# Side-chain changes in a nanobody against a Spiroplasma transcriptional regulator

The target was a BlaI/MecI/CopY family transcriptional regulator from Spiroplasma, or possibly one domain of it. The site combined helix faces, exposed strands and loops, mixing hydrophobic patches with charged side chains.

Target: MEQIKILEIINRWGYLNTEQIALLLNKNNATVDTLIRILNNKKLLRVDQLTRKNIYMLSSLGNRKLGKKSKSIRINYNELKHQDLLIKWLCQQNDIISYQTEKELKAESYREKGYPDLLVHYENKIMIIEFERTRKTKQRMRQKFDGLRHYCKSGYEVLFLVPNESMKKFVDEQIKIYNWKIAIFKTQIFNFEII

Starting nanobody: QVQLVESGGGVVQPGRSLRLSCAASGSILRIFESGWYRQAPGKQRELVASITLPGGVINYADSVKGRFTISRDNSKNTMYLQMNSLKPEDTAVYYCYAKVLQEGYGRFRIVRNYWGQGTQVTVSS

The predicted pose of the binder on its target:
């Protein structure tokens, strides 16, 4: 049972390190490391060792253990920090009932692009989460809003997570310029230098 | 598991009405969102109508506003789409969908999207 939980959470995110698994499952790192060793010995995981922390994804056998099709998962090293920040933000929130990852949203839809980083479900609202780590051109910000517009429905809210006040001011200005009256947009600073 | 079953499609003349039904069954803790998409030949699947959240926030595509009405019968766990003043442009396969809350692992429950098999609606003379 505990081993299956680790396989399932890795499947949902594509790839994860020990700390991320521990956060998502609300377990200590030592417990997760022990279970990962067992899963590795059973050849249910693949390990990437190019970064300081080992990154785990499901092997073909691991996917079959879940009754799922084997998928070719490639680590996007440029997005490792982004995913880490999403997981940390998500696990610090109160009152979140459930979430859907970008990977899950893509798998369930016919659209090729414009998916949010996360879709988060609360008791009385659904929230799109977009983490904007670095400044985009005004043109690229408009393209971001256009993508969200195709995805967003009445009753959804959009939260932009930004690293500092400078980015907050930029995103707040772009929201005002885009001037889309149907959606509720919010920005919040999330300090991604948390240790 | 969760299953969505559509019914009520068919062939009708322009200006007439149809009522689609979508019955949900299975391991359902809660439905966060449900509704209808449609796909005409050679076109992308598009949202027709949805009900989000327990408070019943309703969305309609611009092309169907004023003509279609989405509703829900909580006692039967069934959703309906009343389609009035049908036009040839409404010809499509109609799919119901739902975002369903289910038991999960760890600190979060799981939401999954489910789709029905589709029901054909044809509007022609």
């Amino acid at each position: 049972m505990e081993q299956i939980k680790i396989l399932e959470i890795i499947n949902r995110w594509g790839y994860l390190n020990t700390e991320q698994i521990a956060l998502l499952l609300n377990k200590n790192n030592a417990t997760v490391d022990t279970l990962i060793r067992i899963l590795n010995n059973k050849k249910l995981l693949r390990v990437d060792q190019l970064t300081r922390k080992n990154i785990y994804m499901l092997s073909s056998l691991g996917n079959r253990k879940l009754g799922k099709k084997s998928k070719s998962i490639r680590i996007n090293y440029n997005e490792l920090k982004h995913q880490d920040l999403l997981i940390k933000w998500l696990c610090q929130q109160n009152d979140i009932i459930s979430y859907q990852t970008e990977k899950e949203l893509k798998a369930e839809s016919y659209r090729e692009k414009g998916y949010p980083d996360l879709l988060v479900h609360y008791e009385n609202k659904i929230m799109i989460i977009e983490f904007e780590r670095t400044r985009k051109t005004k043109q690229r910000m408009r393209q971001k809003f256009d993508g969200l517009r195709h995805y967003c429905k009445s009753g959804y809210e959009v939260l932009f997570l930004v690293p500092n006040e400078s980015m907050k001011k930029f995103v707040d200005e772009q929201i005002k310029i885009y001037n889309w009256k149907i959606a509720i947009f919010k920005t919040q600073i999330f300090n991604f230098e948390i240790i | 598991q969760v299953q969505l079953v559509e019914s009520g499609g068919g062939v009708v003349q322009p200006g007439r009405s149809l009522r689609l039904s979508c019955a949900a069954s299975g391991s359902i803790l809660r439905i966060f969102e449900s509704g209808w998409y449609r796909q005409a030949p050679g076109k992308q699947r598009e949202l027709v109508a949805s009900i989000t959240l327990p408070g019943g926030v309703i969305n309609y595509a611009d092309s169907v506003k004023g003509r279609f009405t989405i509703s829900r019968d909580n006692s039967k766990n069934t959703m309906y789409l009343q389609m009035n003043s049908l036009k040839p442009e409404d010809t499509a396969v109609y799919y119901c969908y739902a975002k369903v809350l289910q038991e999960g692992y760890g600190r979060f429950r799981i939401v999954r999207n489910y789709w029905g098999q589709g029901t054909q609606v044809t509007v022609s003379s």

All structures and outcomes were computed, with each change judged by how a modelled interface scored, and nothing was measured. Numbering is sequential along each chain rather than by an antibody scheme.

Initially, CDR1 and CDR2 lay against the target's loops around Glu123 and Lys153, CDR3 stretched from the strand at Ile97 toward the N-terminal helices, and the framework met target Tyr110. Each mutant was made from, and compared with, the best nanobody so far, the incumbent.

## R30K, K99Q and R107L

Arg30 in CDR1 formed a salt bridge with target Glu123. In CDR3, Lys99 hydrogen-bonded to target Gln100, and Arg107 lay against target Asn26 and Cys91, bonding to the latter's backbone. The mutant was predicted to bind more weakly. Lys30 preserved the bridge and Gln99 still reached target Gln100, but Leu107, with no side-chain donor, lost the backbone bond, one plausible cost.

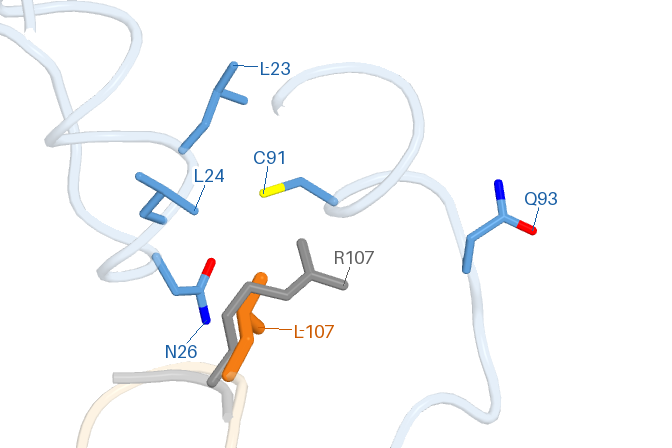
R107L beside target Leu23, Asn26 and Cys91, with the old side chain gray, the new one orange and target residues blue. These views use one predicted model apiece and draw its polar contacts as dashes; the text counts only contacts that most of the models share.

## F32Y, L53E and I110G

Phe32 in CDR1 rested on target Ile97 and His121. Leu53 in CDR2 only grazed target Ile126, as CDR3's Ile110 did target Arg12 and Ser98. Predicted affinity decreased sharply. Tyr32 kept only His121, Glu53 stayed peripheral, and Gly110 made no lasting contact. Glycine may have loosened CDR3, though that change was not isolated.

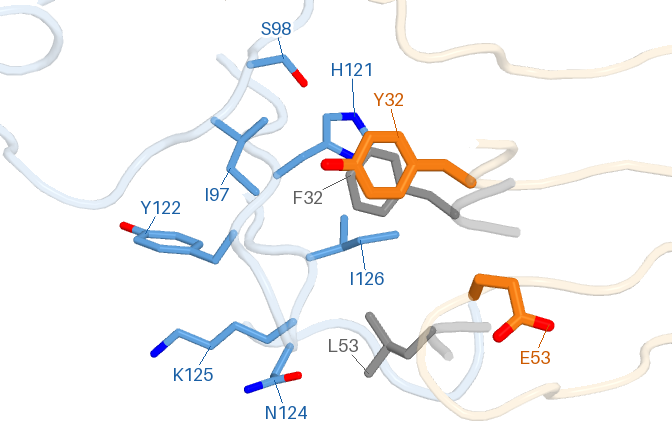
F32Y and L53E near target Ile97, His121 and Ile126.

## L53Y, R107Y and R109Q

These changes replaced the peripheral Leu53, Arg107 at target Asn26 and Cys91, and CDR3's Arg109, whose backbone paired with that of target Ile97. The combination was computed to be unfavorable. Gln109 kept the pairing, Tyr53 found no partner, and Tyr107 merely brushed target Leu24. Losing arginine's contacts at 107 seemed the likeliest cause.

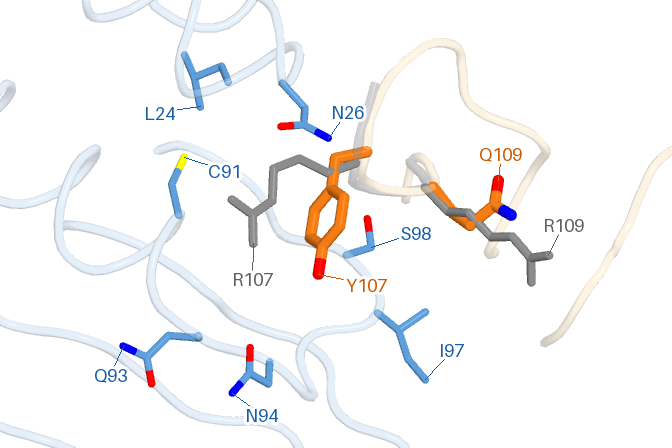
R107Y and R109Q near target Leu24, Asn26, Cys91 and Ile97.

## L53D and Y105H

Leu53 sat at the edge of target Ile126, while Tyr105 in CDR3 lay across target Lys5 and Glu8. Predicted affinity was essentially unchanged, and the incumbent stayed. Asp53 remained marginal. His105 rested on Lys5 and hydrogen-bonded to Glu8, suggesting that this charged helix face could accept a smaller polar ring.

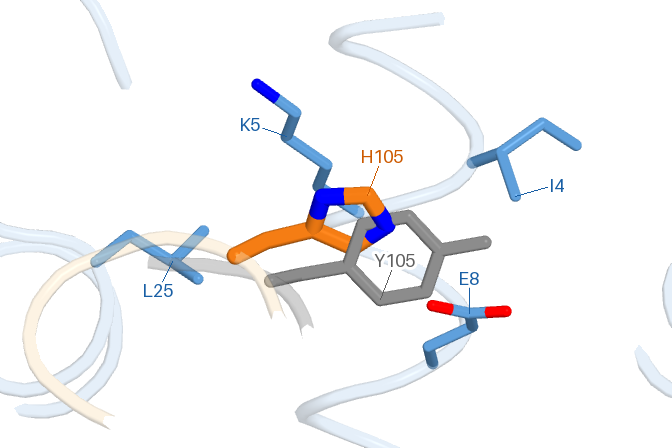
Y105H beside target Lys5 and Glu8.

## R107I and F108Y

Next to Arg107 and its bond to target Cys91, Phe108 nestled among target Leu90, Cys91, Ile96 and Tyr99. This mutant was expected to be a much weaker binder. No reliable pose emerged, so new contacts could not be read. Isoleucine cannot supply arginine's hydrogen bond, and a tyrosine hydroxyl might fit poorly in that largely nonpolar pocket.

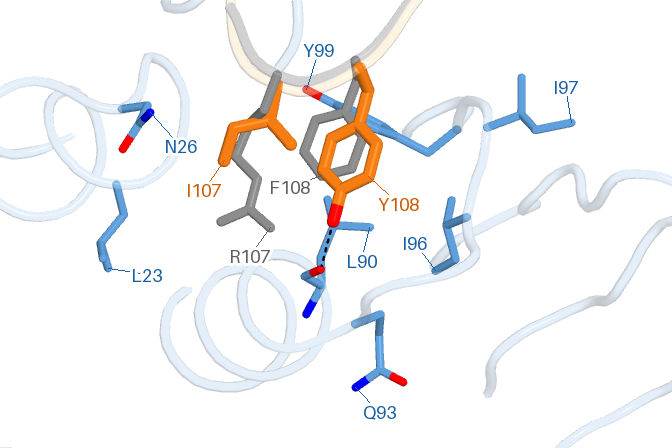
F108Y and R107I near target Asn26, Leu90, Ile96 and Tyr99.

## T52A, G106K and R107E

Thr52 in CDR2 skimmed target Ser154 and Tyr156, Gly106 in CDR3 skimmed target Leu24 and Leu25, and Arg107 held target Cys91. The mutant was far inferior by the score, and the model could not place it confidently. Glutamate would be a poor partner for a backbone carbonyl, and lysine might crowd position 106, but both explanations remained conjecture.

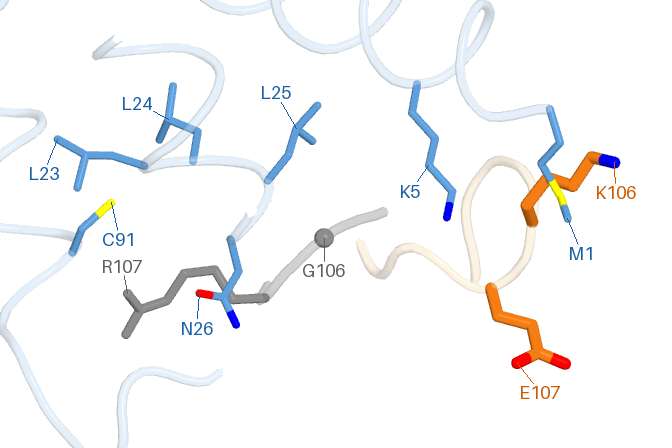
R107E and G106K, laid onto the incumbent's pose, near target Leu24, Leu25, Asn26 and Cys91.

## E33D and Y105F

Glu33 in CDR1 formed a salt bridge with target Lys153 and a hydrogen bond with target Tyr156. Tyr105 covered target Lys5 and Glu8. The pair was computed to be roughly neutral and was not kept. Asp33 retained both polar interactions and Phe105 the packing, so neither glutamate's extra length nor the hydroxyl appeared essential.

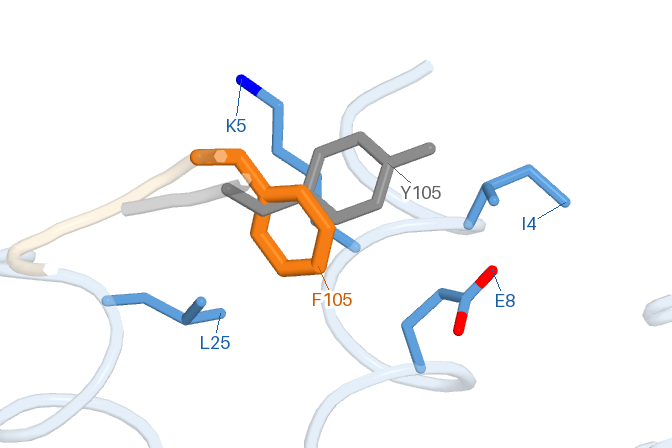
Y105F against target Lys5 and Glu8.

## R30P, G106Y and R112Q

Arg30 bonded to both the side chain and backbone of target Glu123. Gly106 lightly touched target Leu24 and Leu25, and CDR3's Arg112 target Glu108. Predicted affinity decreased. Pro30 and Gln112 had no steady partners, while Tyr106 settled on target Leu25 and Asn26. That packing apparently could not offset the lost salt bridge and the departure of binder Phe32 and Leu101 from target Ile97.

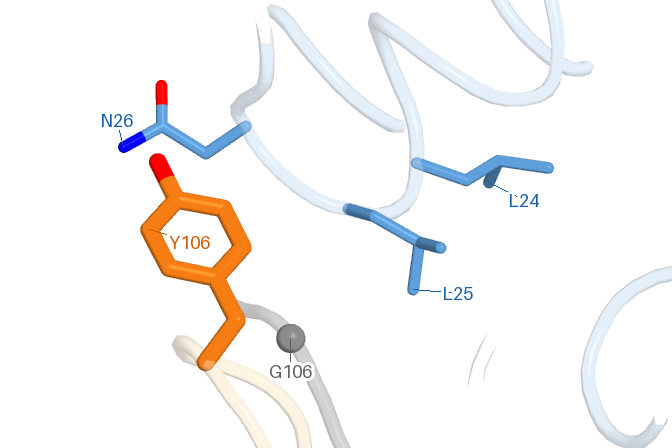
G106Y beside target Leu24, Leu25 and Asn26.

## N59E, Y105P and R109K

Asn59 in CDR2 lay against target Lys153 and hydrogen-bonded to Ser154 beside it. Tyr105 covered target Lys5 and Glu8, and Arg109 paired with target Ile97. The mutant was predicted to bind about as tightly as the incumbent, which stayed. Glu59 kept only the bond to Ser154's backbone and Pro105 only Lys5, while Lys109 added packing on Ile97. Small losses and gains may have cancelled.

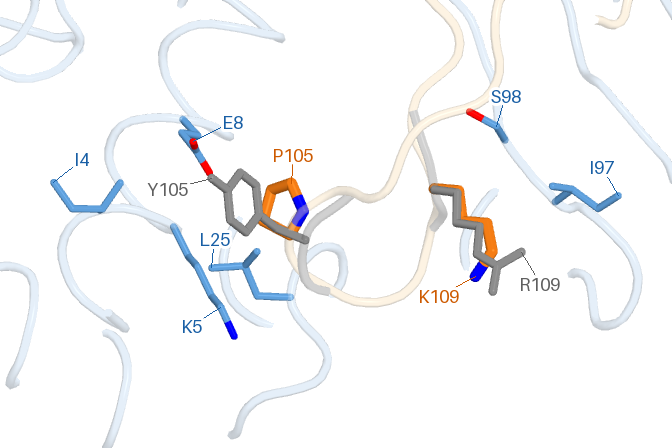
Y105P and R109K near target Lys5, Glu8 and Ile97.

## Y105T, G106V and F108V

Tyr105 had lain on the target's first helix, Gly106 beside target Leu24 and Leu25, and Phe108 in the pocket at target Leu90. The changes were computed to be strongly unfavorable, leaving no trustworthy pose. Three β-branched residues so close together may have distorted CDR3, and valine would fill less of the pocket.

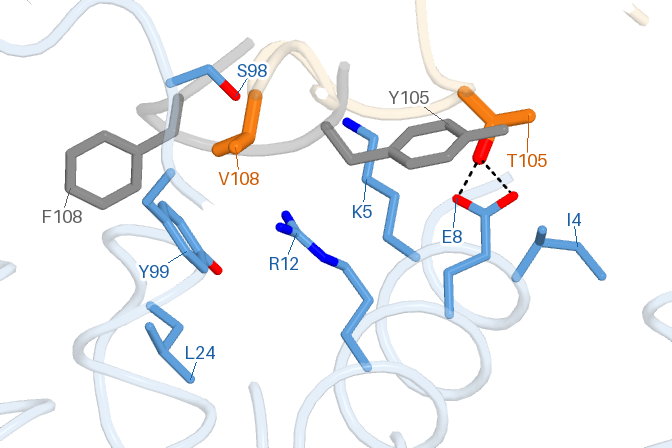
F108V and Y105T near target Lys5, Glu8 and Tyr99.

## F32Y, V57Y and R109K

Phe32 touched target Ile97 and His121, Val57 in CDR2 rested on target Ser154 and Gly155, and Arg109 paired with target Ile97. The mutant was predicted to bind more tightly and became the incumbent. Tyr32 lay against target His121, Tyr122 and Ile126 and hydrogen-bonded to Tyr122's backbone. Tyr57 kept valine's partners, and Lys109 added packing on Ile97. The new bond plausibly helped, but F32Y had not formed it in the earlier mutant, so context seemed to matter.

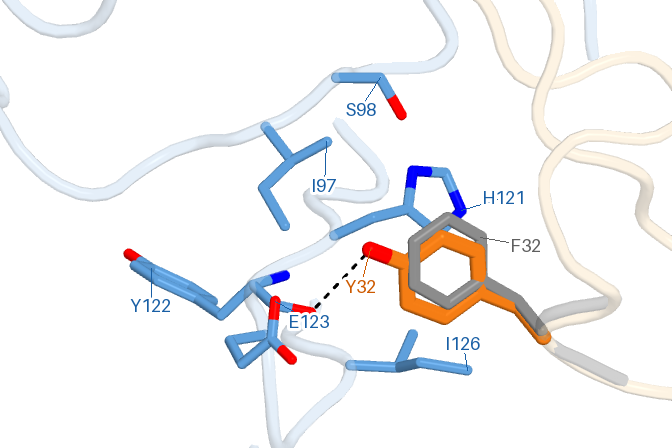
F32Y among target His121, Tyr122 and Ile126.

## T52V and V100I

In the new incumbent, Thr52 hydrogen-bonded to the backbone of target Ser154 and touched target Tyr156, while Val100 in CDR3 had no stable target contact. Predicted affinity increased, and both changes were carried forward. Val52 gave up the bond but packed against target Lys153, Gly155 and Tyr156, suggesting that nonpolar bulk suited this spot. Ile100 still had no partner, though an indirect contribution was possible.

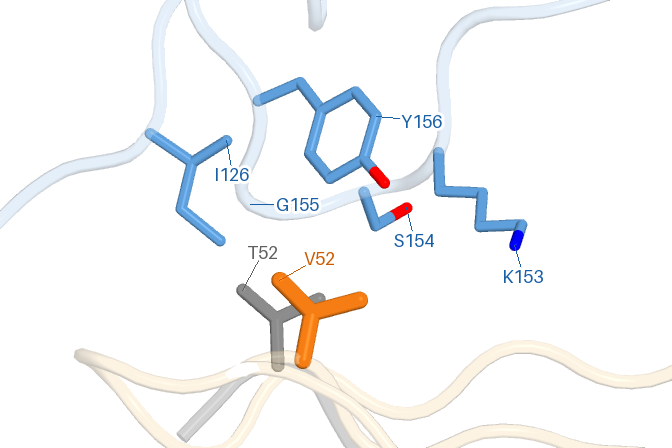
T52V beside target Lys153, Gly155 and Tyr156.

## K99Y, R107N and N113D

Lys99 bonded to target Gln100, and CDR3's Asn113 to target Gln100 and Glu108. Arg107 now bonded to target Leu23, Leu24 and Asn26. The mutant was predicted to bind much more weakly. Tyr99 lost its bond, Asn107 merely rested on Asn26, and Asp113 put a negative charge beside Glu108. Lost hydrogen bonds and repulsion probably compounded each other.

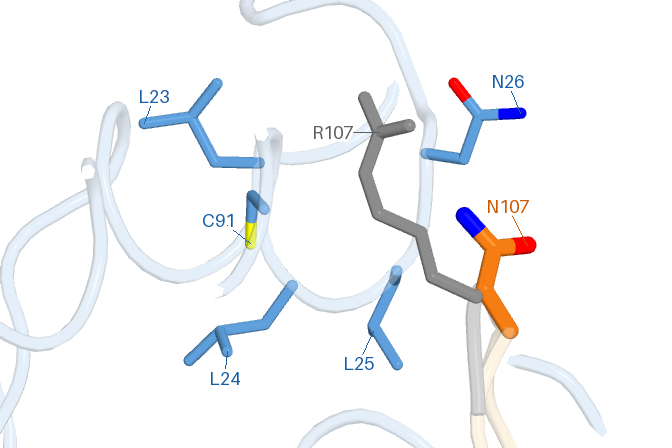
R107N near target Leu23, Leu24, Asn26 and Cys91.

## E33Q and G106I

Glu33 engaged target Lys153 and Tyr156, while Gly106 skirted target Leu24 through Asn26. Predicted affinity fell steeply. Gln33 kept the bond to Tyr156 but lost the salt bridge that aspartate had preserved. Ile106 reached target Lys5 and Leu25, and neighboring Arg107 lost its backbone pairing with target Leu24. Either the missing charge or a displaced loop could have been responsible.

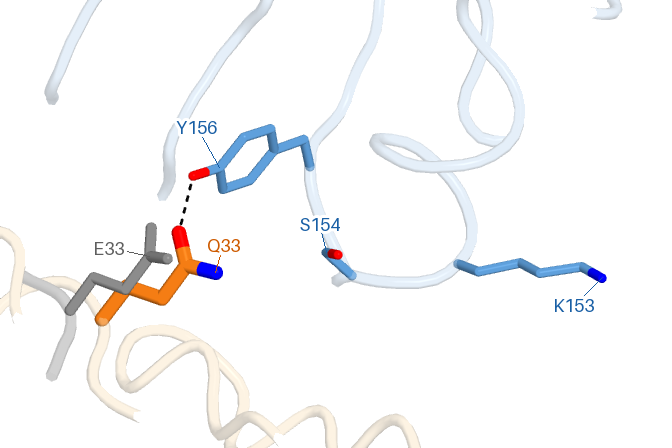
E33Q beside target Lys153 and Tyr156.

## V52A and V111Q

Val52 packed against target Lys153, Gly155 and Tyr156, and Val111 in CDR3 against target Gln100 and His121. The mutant was expected to be a far weaker binder. Ala52 lost contact, and binder Tyr32 lost its bond to target Tyr122. Gln111 gained hydrogen bonds to both of valine's partners, but these apparently did not compensate, and a polar group there may have carried its own cost.

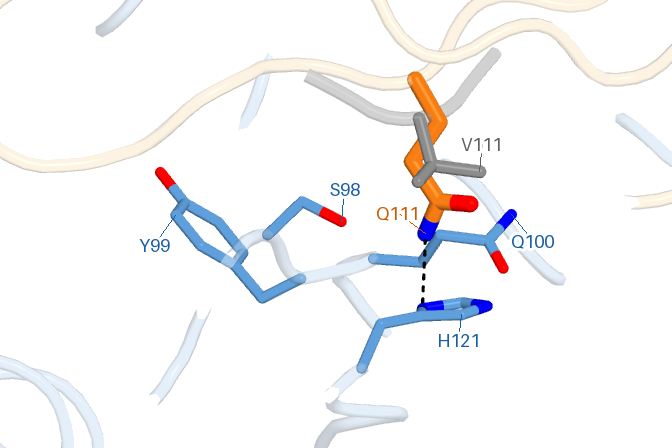
V111Q beside target Gln100 and His121.

## L53E and Y97W

Leu53 still only grazed target Ile126, and the binder's Tyr97, at the base of CDR3, hydrogen-bonded to target Lys153. The mutant was superior by the score and replaced the incumbent. Glu53 made no steady contact. Trp97 packed against Lys153, while binder Glu33 gained packing on target Ile126 and Tyr156. A broad indole suits lysine's long side chain and may explain the gain, although the two changes were not separated.

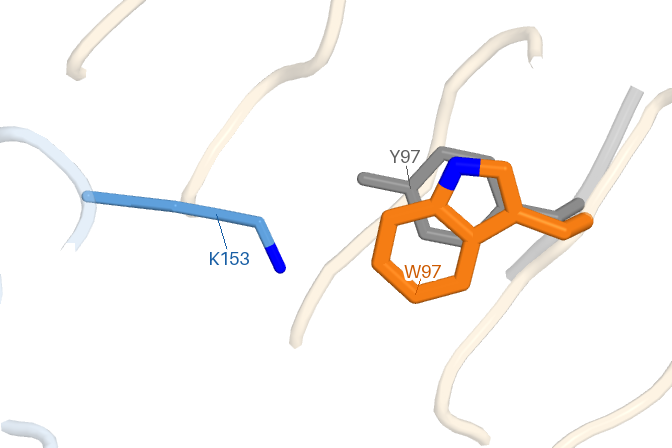
Y97W beside target Lys153.

## K99R and F108V

Lys99 now bonded to target Gln100, formed a salt bridge with target Glu108 and touched target Leu119. The binder's Phe108 still filled its pocket. The pair was computed to be unfavorable. Arg99 kept those partners and added a bond to target Tyr151, but brought its charge near target Lys153. Val108 lost contact with the pocket. The vacancy was a likely cost, perhaps alongside repulsion.

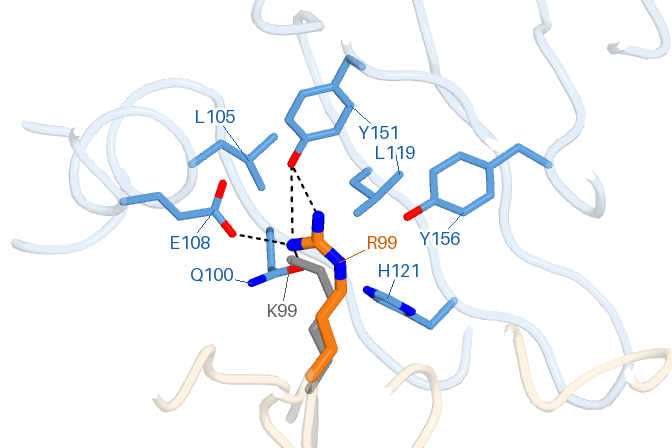
K99R among target Gln100, Glu108, Tyr151 and Lys153.

## The best design and what the target wants

The best design carried F32Y, T52V, L53E, V57Y, Y97W, V100I and R109K. It had a confidently modelled interface and was predicted to bind much more tightly than the starting nanobody.

Final nanobody: QVQLVESGGGVVQPGRSLRLSCAASGSILRIYESGWYRQAPGKQRELVASIVEPGGYINYADSVKGRFTISRDNSKNTMYLQMNSLKPEDTAVYYCWAKILQEGYGRFKIVRNYWGQGTQVTVSS

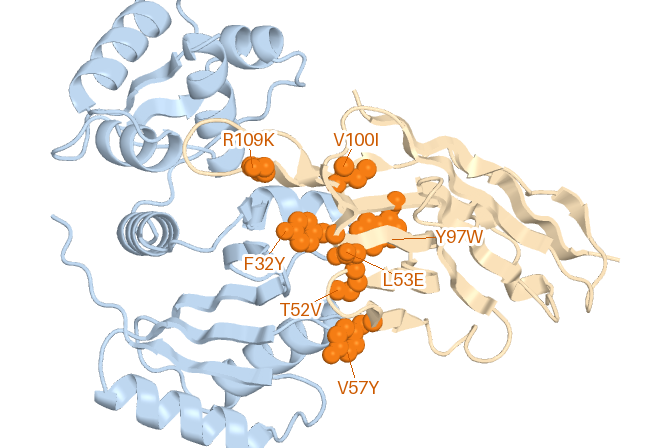
The final complex, with the target pale blue, the binder pale orange and side chains that differ from the start as orange spheres.

Because changes always came in groups, the preferences at single positions were inferences. In CDR3, the predictions favored Phe108 in the target's Leu90 pocket, Arg107 donating to nearby target backbone, and glycine at 106. They also favored Lys99 and Asn113 facing target Gln100 and Glu108, with Val111 packed alongside. Position 109 paired with target Ile97 through its backbone, and lysine added packing.

Around target Lys153 and Tyr156, the predictions favored an acid at binder position 33, valine at 52 and tryptophan at 97, with Tyr57 over the adjoining loop. At the target's His121 to Glu123 stretch, they favored tyrosine at 32 and a basic residue at 30.

Binder positions 53 and 105 appeared fairly permissive. The predictions argued against replacing Arg107 or Phe108, enlarging Gly106, putting alanine at 52 or glycine at 110, neutralizing position 33, or placing an acid beside target Glu108.